Mutating a nanobody against a HIT family hydrolase

The target is a HIT family hydrolase from Rossellomorea, possibly a single domain of it.

Target sequence: MNCIGCRLANEQENVHVVYETATLTCILDYMPFNPGHVLILPKQHATEVEKLDPRIAIDIMEASRFLSNVVKAAFNPDGITIIQNGGEFNDLDHYHMHVIPRFEGQDFAEFFSEEGEPAQEEDLAQAAQKLIRVIKEMEQHARV

Starting nanobody, numbered sequentially like the target: EVQLVESGGGLVQAGGSLRLSCVASGISISNNTMAWYRQPPGNERDWVATIANDDLGYADSVKGRFTVSRDNAKNTLYLQMNSLEPEDTATYYCWDSTNKIWGQGTLVTVSS

Structure prediction before any mutation:
């Protein structure tokens, strides 16, 4: 299958993978709304939420709960927006859930008006490092 | 240097079984996220199965027929493939997601 989202989730070239499970690949958005903007992609190809394997849909929701805690710890946002686009609004033609840190003062209408600008690689690397460090700490704490 | 070497591919009739092995050298895979991918002739590489800690994930097309596992003592990842179909014909690749390393692949051909 020749799908951009499948390549992001499975080949993982030129992406910042911050979290990975048996069914999911979680990467930084290349054009983030804010630092710490994460995408959750299933490894399996599916275009719409209702076409997800039910077990994978549960995995995605559990990952979003975990990553919300990670993003809060790493970036101290005033809130988290979780969204998913379907149909003509899905620019990857592959299901992905956005986990977006939000900050007070950001207009709701501006948030949905346009995509952000491409992030500098150094900024993406810093954001990835922060998230990965927090994840390692949280995983170590959970095992104890 | 870390190296992953797949084996166990070959020609098999539809309905048959094969077990693929991926032997790692230069690193232990016991705590790594490991996966199998396959590339059908003339197509892109597709996800097959992943083992991450104690969790297993499978593509819909292989669920119930394929089983991923590992043997830590042998530093080996396995893919047990049952009820093979002609559509399973592909080169199968071992992937270490932790170290971002691909194996060289082993060809599986399923004849009708």
């Amino acid at each position: 299958m020749n799908c951009i989202g499948c390549r992001l989730a499975n080949e993982q070239e030129n992406v910042h993978v911050v979290y990975e499970t048996a069914t999911l690949t979680c990467i930084l958005d290349y054009m983030p709304f804010n630092p710490g903007h994460v995408l959750i992609l299933p490894k399996q190809h599916a275009t719409e939420v209702e076409k997800l394997d039910p077990r994978i849909a549960i995995d995605i929701m559990e990952a979003s709960r975990f990553l919300s805690n990670v993003v809060k710890a790493a970036f101290n946002p005033d809130g988290i927006t979780i969204i998913q686009n379907g149909g003509e609004f899905n620019d990857l033609d592959h299901y992905h859930m956005h986990v977006i840190p939000r900050f007070e003062g950001q207009d709701f209408a501006e948030f949905f008006s346009e995509e952000g600008e491409p992030a500098q690689e150094e900024d993406l690397a810093q954001a990835a490092q922060k998230l990965i460090r927090v994840i390692k700490e949280m995983e170590q704490h959970a095992r104890v | 240097e870390v190296q992953l070497v797949e084996s166990g591919g070959g020609l098999v009739q539809a309905g048959g079984s094969l077990r693929l092995s991926c032997v790692a050298s230069g690193i232990s895979i016991s705590n790594n996220t490991m996966a199998w991918y396959r590339q059908p002739p003339g197509n892109e590489r597709d996800w097959v199965a992943t083992i991450a800690n104690d969790d297993l994930g499978y593509a819909d097309s292989v669920k119930g027929r394929f089983t991923v596992s590992r043997d830590n003592a042998k530093n080996t990842l396995y893919l047990q493939m049952n009820s093979l179909e002609p559509e399973d014909t592909a080169t199968y690749y071992c992937w270490d997601s932790t170290n971002k390393i691909w194996g060289q692949g082993t060809l599986v051909t399923v004849s009708s």

All structures and binding effects described here are computational predictions, and none has been measured.

The first mutant, Ala52Ile/Leu56Val/Ser97Arg, is predicted to impair binding relative to the starting nanobody. It alters two positions in CDR2 and one in CDR3, the second and third hypervariable loops. Neither molecule can be placed reliably on the target, so contacts cannot explain the difference. The starting sequence remains the baseline.

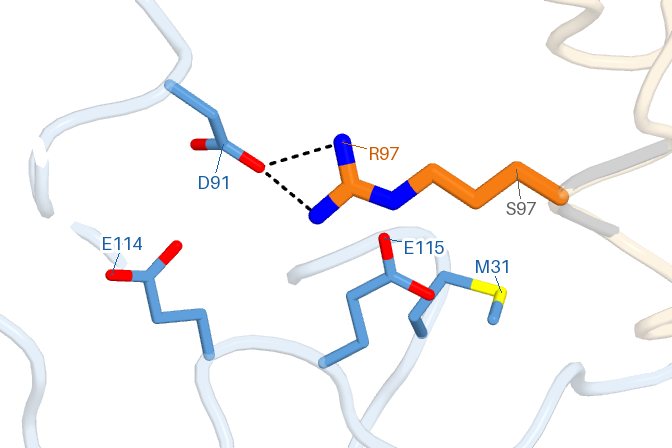
Ser97Arg near target Met31, Asp91, Glu114 and Glu115, with the old binder overlaid on the mutant's pose (old side chain gray, new one orange, target residues blue). Dashes in these pictures mark polar contacts in a single prediction; some don't hold up in repeat predictions, and the text doesn't count them.

Ala52Lys, in CDR2, is predicted to improve binding. Where the baseline had no well-defined position, the mutant does: Lys52 forms a salt bridge with Glu139 on a target helix, hydrogen bonds to the backbone of target Glu20 and rests against Thr21. Alanine has neither the reach nor the charge to do this, and the lysine plausibly anchors the loop. This mutant becomes the baseline.

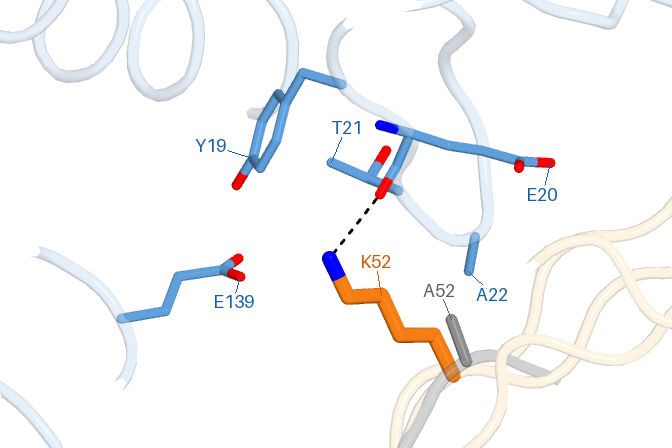
Ala52Lys with target Tyr19, Glu20, Thr21, Ala22 and Glu139.

Ser30Gly is predicted to be tolerated, leaving binding essentially unchanged. Neither serine nor glycine at this CDR1 position makes lasting contact with the target, so removing the side chain appears to cost nothing at the interface. The baseline keeps its serine.

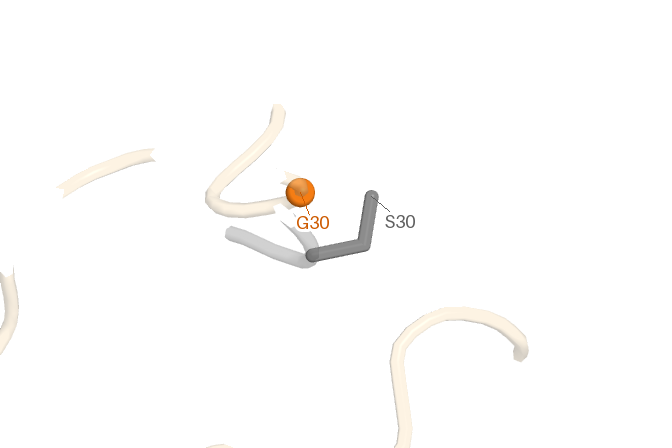
Ser30Gly, with no target residue near enough to be drawn.

The CDR2 pair Leu56Trp/Tyr58Ile is predicted to stabilize the complex. Leu56 only grazed target Ala22 and Thr23, whereas Trp56 makes a backbone hydrogen bond to target Arg55. Position 58 keeps its backbone hydrogen bond to target Gln44, an interaction that does not require a particular side chain. The unmutated nanobody residue Asp55 also comes into play, lying against target Ala22 and forming a salt bridge with Arg55. The benefit may therefore come from a better-seated loop, although the two mutations cannot be judged separately. Both enter the baseline.

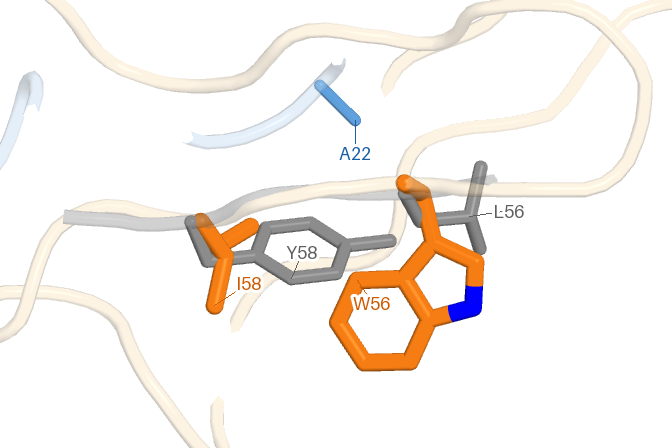
Leu56Trp/Tyr58Ile beside target Ala22.

Ser30Gly/Ser97Arg/Thr98Glu is predicted to be advantageous. In CDR3, Ser97 offered a hydrogen bond to target Glu20; the longer, positively charged Arg97 forms salt bridges with both Glu11 and Glu20 and lies against Val17. The nanobody's framework residue Trp102 gains contact with Glu11 as well. Positions 30 and 98 have no persistent target contact before or after, which makes arginine the likeliest contributor, though it is not tested alone. Ser97Arg was also in the first mutant, so its value may depend on having CDR2 already in place. All three mutations are carried forward.

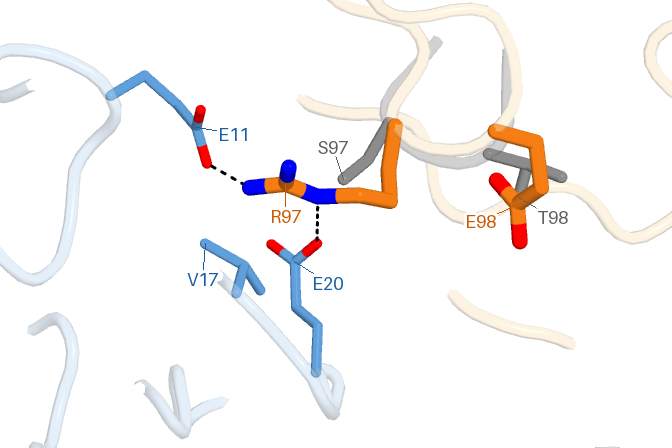
Ser97Arg and Thr98Glu with target Glu11, Val17 and Glu20.

Thr50Ile is predicted to impair binding severely. In the baseline, this CDR2 threonine fits against target Ala22 and Lys43; with isoleucine, the nanobody no longer has a dependable position on the target. Both side chains branch at the beta carbon, but isoleucine is larger and lacks the hydroxyl group, suggesting a site sensitive to size or polarity. Thr50 is retained.

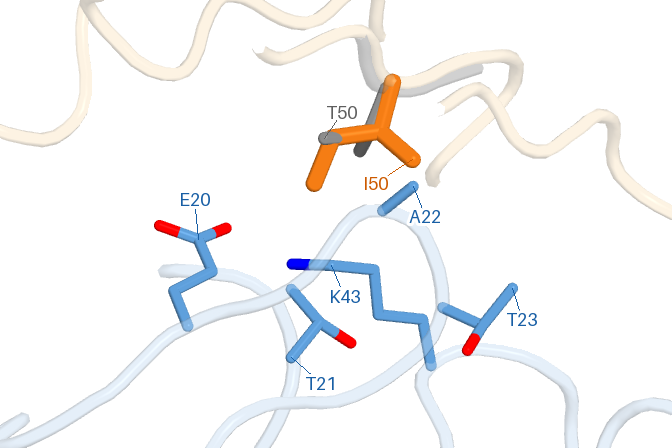
Thr50Ile overlaid on the baseline pose, with target Glu20, Thr21, Ala22, Thr23 and Lys43.

For Thr50Asp/Gly57Glu/Arg97Met, the prediction is a strongly destabilized complex, and no clear binding mode survives. Methionine cannot make the salt bridges of Arg97, aspartate puts a charge where Thr50 met target Ala22 and Lys43, and glutamate adds bulk where Gly57 skimmed Ala22 and Thr23. Any of these could be responsible, and none is kept.

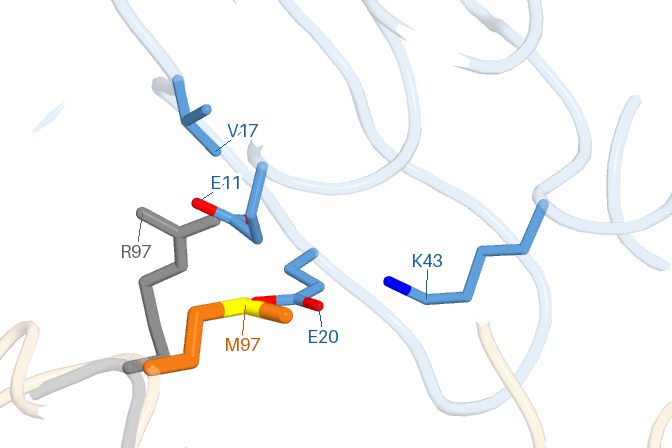
Arg97Met overlaid on the baseline pose, with target Glu11, Val17, Glu20 and Lys43.

Lys52Ala/Arg97Ser is predicted to be highly damaging. It restores the starting residues at both positions, removing the positive charges that paired with target Glu139, Glu11 and Glu20, and the docking becomes uncertain again. The other accumulated mutations apparently cannot hold the nanobody in place without this pair. The baseline stands.

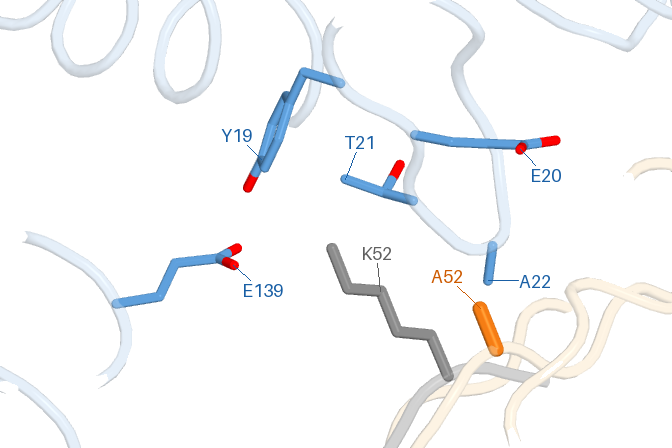
Lys52Ala with target Tyr19, Glu20, Thr21, Ala22 and Glu139.

Asp55Glu/Gly57Tyr/Arg97Phe is predicted to weaken binding greatly, leaving no reliable model of the complex. Glutamate preserves the charge that nanobody Asp55 presented to target Arg55, but extends it farther. Tyrosine adds a ring close to target Ala22 and Thr23, and phenylalanine offers no charge to Glu11 or Glu20. The latter two changes are more drastic, but their individual effects are unresolved. The mutant is set aside.

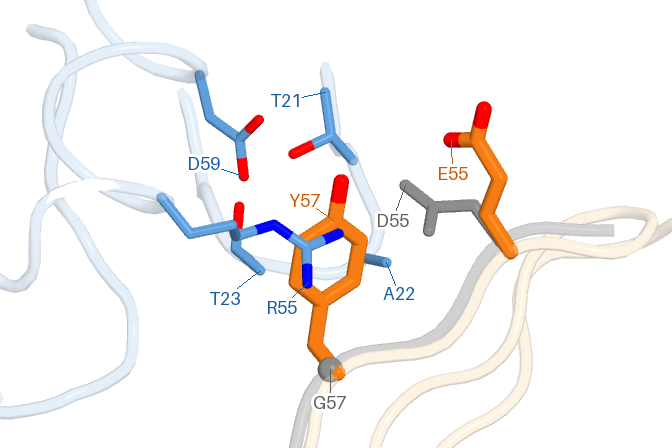
Gly57Tyr and Asp55Glu overlaid on the baseline pose, with target Thr21, Ala22, Thr23, Arg55 and Asp59.

A large loss of binding is predicted for Thr50Pro. The threonine's contacts with target Ala22 and Lys43 give way to an ill-defined complex. Proline restricts the backbone and lacks an amide hydrogen, so it may distort the start of CDR2. Taken with the isoleucine result, this suggests that threonine's particular shape and polarity matter here, and it stays.

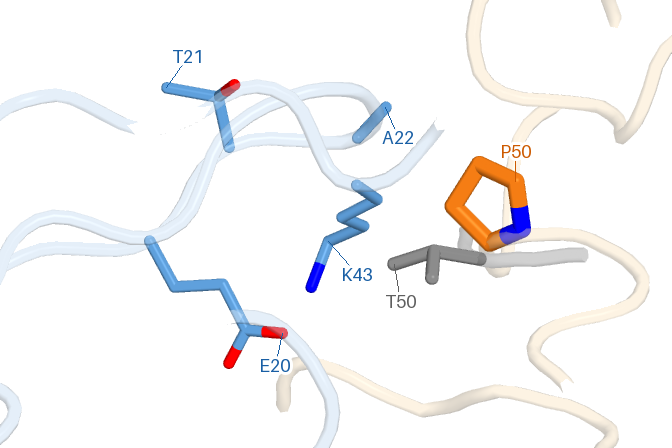
Thr50Pro overlaid on the baseline pose, with target Glu20, Thr21, Ala22 and Lys43.

Gly57Trp is predicted to destabilize the complex sharply. Gly57 only brushes target Ala22 and Thr23, yet replacing it is enough to leave the nanobody without a settled position. A residue with little contact is not necessarily free to vary: glycine may allow a close approach, or a backbone conformation, that a large side chain prevents. The baseline keeps Gly57.

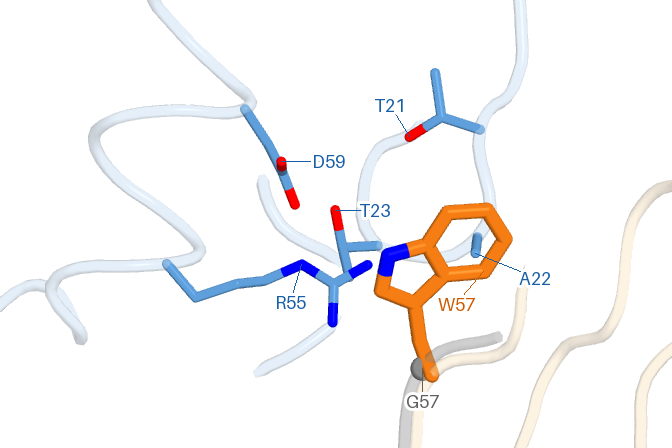
Gly57Trp overlaid on the baseline pose, with target Thr21, Ala22, Thr23, Arg55 and Asp59.

Lys52Arg/Arg97Asn is also predicted to be very damaging, with no trustworthy placement on the target. Arginine keeps the charge at position 52, but its broad guanidinium group may not fit where lysine reached target Glu139 and the Glu20 backbone. Asparagine is too short and uncharged to reproduce the salt bridges of Arg97. That loss alone could account for the result, so arginine at 52 is not ruled out. Neither mutation is adopted.

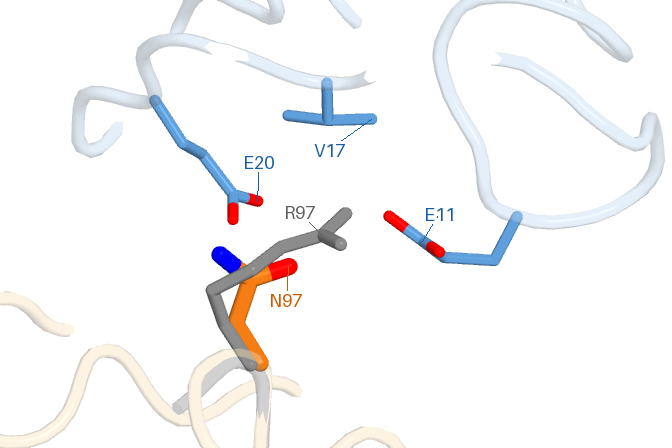
Arg97Asn overlaid on the baseline pose, with target Glu11, Val17 and Glu20.

With Asp55Leu/Gly57Lys/Ala59Met, all in CDR2, predicted binding falls steeply and the binding mode becomes unclear. Leucine cannot pair with target Arg55 as the aspartate did. Lysine and methionine introduce long side chains where Gly57 lightly touched target Ala22 and Thr23, and Ala59 just reached Gln44. Lost charge pairing and crowding are both plausible causes. The baseline is unchanged.

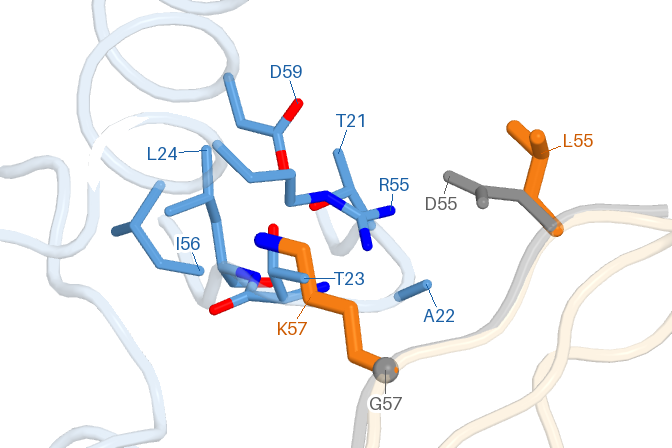
Gly57Lys and Asp55Leu overlaid on the baseline pose, with target residues including Ala22, Thr23, Arg55 and Asp59.

Thr33Gly/Asp55Glu/Arg97Ser is predicted to impair binding heavily, and the nanobody again cannot be positioned with any certainty. Glycine removes the CDR1 side chain that lay against target Glu20, while serine gives up the salt bridges to that same residue and to Glu11. Glutamate may also shift the pairing with target Arg55. The effects cannot be separated, and the mutant is discarded.

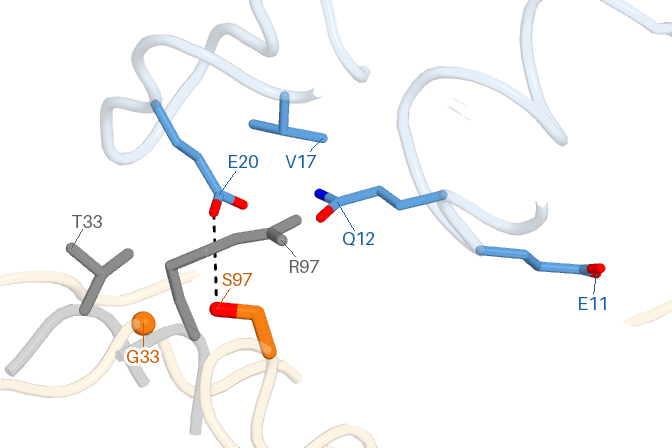
Arg97Ser and Thr33Gly with target Glu11, Gln12, Val17 and Glu20.

Thr50Met/Asp55Ser is predicted to cause a major loss of stability, with no convincing arrangement of the complex. Both original residues contacted target Ala22. Methionine may be too long for the threonine's place, and serine lacks the charge for a salt bridge with target Arg55. These mutations are not kept either.

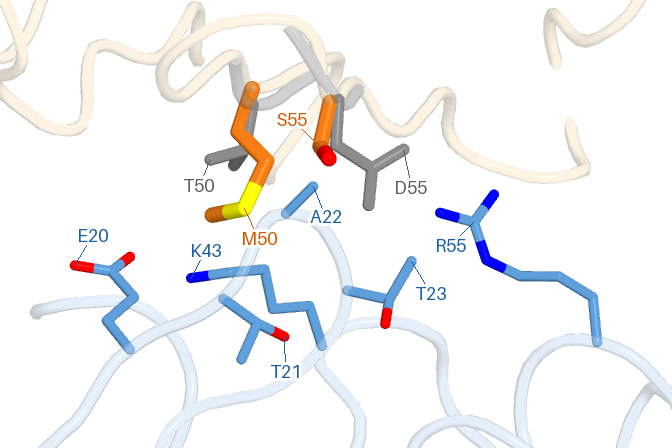
Thr50Met/Asp55Ser overlaid on the baseline pose, with target Glu20, Thr21, Ala22, Thr23, Lys43 and Arg55.

The best design overall is Ser30Gly/Ala52Lys/Leu56Trp/Tyr58Ile/Ser97Arg/Thr98Glu. It is predicted to bind far better than the starting nanobody, through a well-defined interface.

Final sequence: EVQLVESGGGLVQAGGSLRLSCVASGISIGNNTMAWYRQPPGNERDWVATIKNDDWGIADSVKGRFTVSRDNAKNTLYLQMNSLEPEDTATYYCWDRENKIWGQGTLVTVSS

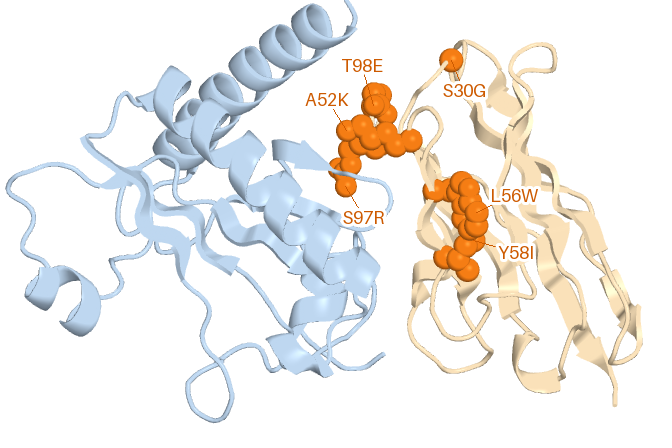
The final complex, with the target pale blue, the nanobody pale orange and side chains that differ from the start as orange spheres.

Against this target, the predictions favor long, positively charged side chains directed at its glutamates: Lys52 toward Glu139 and the Glu20 backbone, and Arg97 toward Glu11 and Glu20. Lysine has the more direct support, since it was introduced alone. They also favor an acidic residue at nanobody position 55 facing target Arg55, the Trp56/Ile58 pair beside it, and Thr33 against target Glu20.

The framework supplies much of the remaining modelled interface, although these residues were not varied. Nanobody Glu44 pairs with target Arg7 and Lys63 with target Asp53, while Arg45 and Asp60 make backbone hydrogen bonds to target Gln12 and Gln44, respectively. The aromatic rings of nanobody Tyr37, Trp47 and Trp102, joined by Trp95 of CDR3, cover the target surface around Asn10 and Glu11.

Near target Ala22, the predictions favor keeping the compact Thr50 and Gly57. They argue against isoleucine or proline at 50 and bulk at 57 and, less directly because those mutations came in combinations, against giving up the charges of Asp55 and Arg97.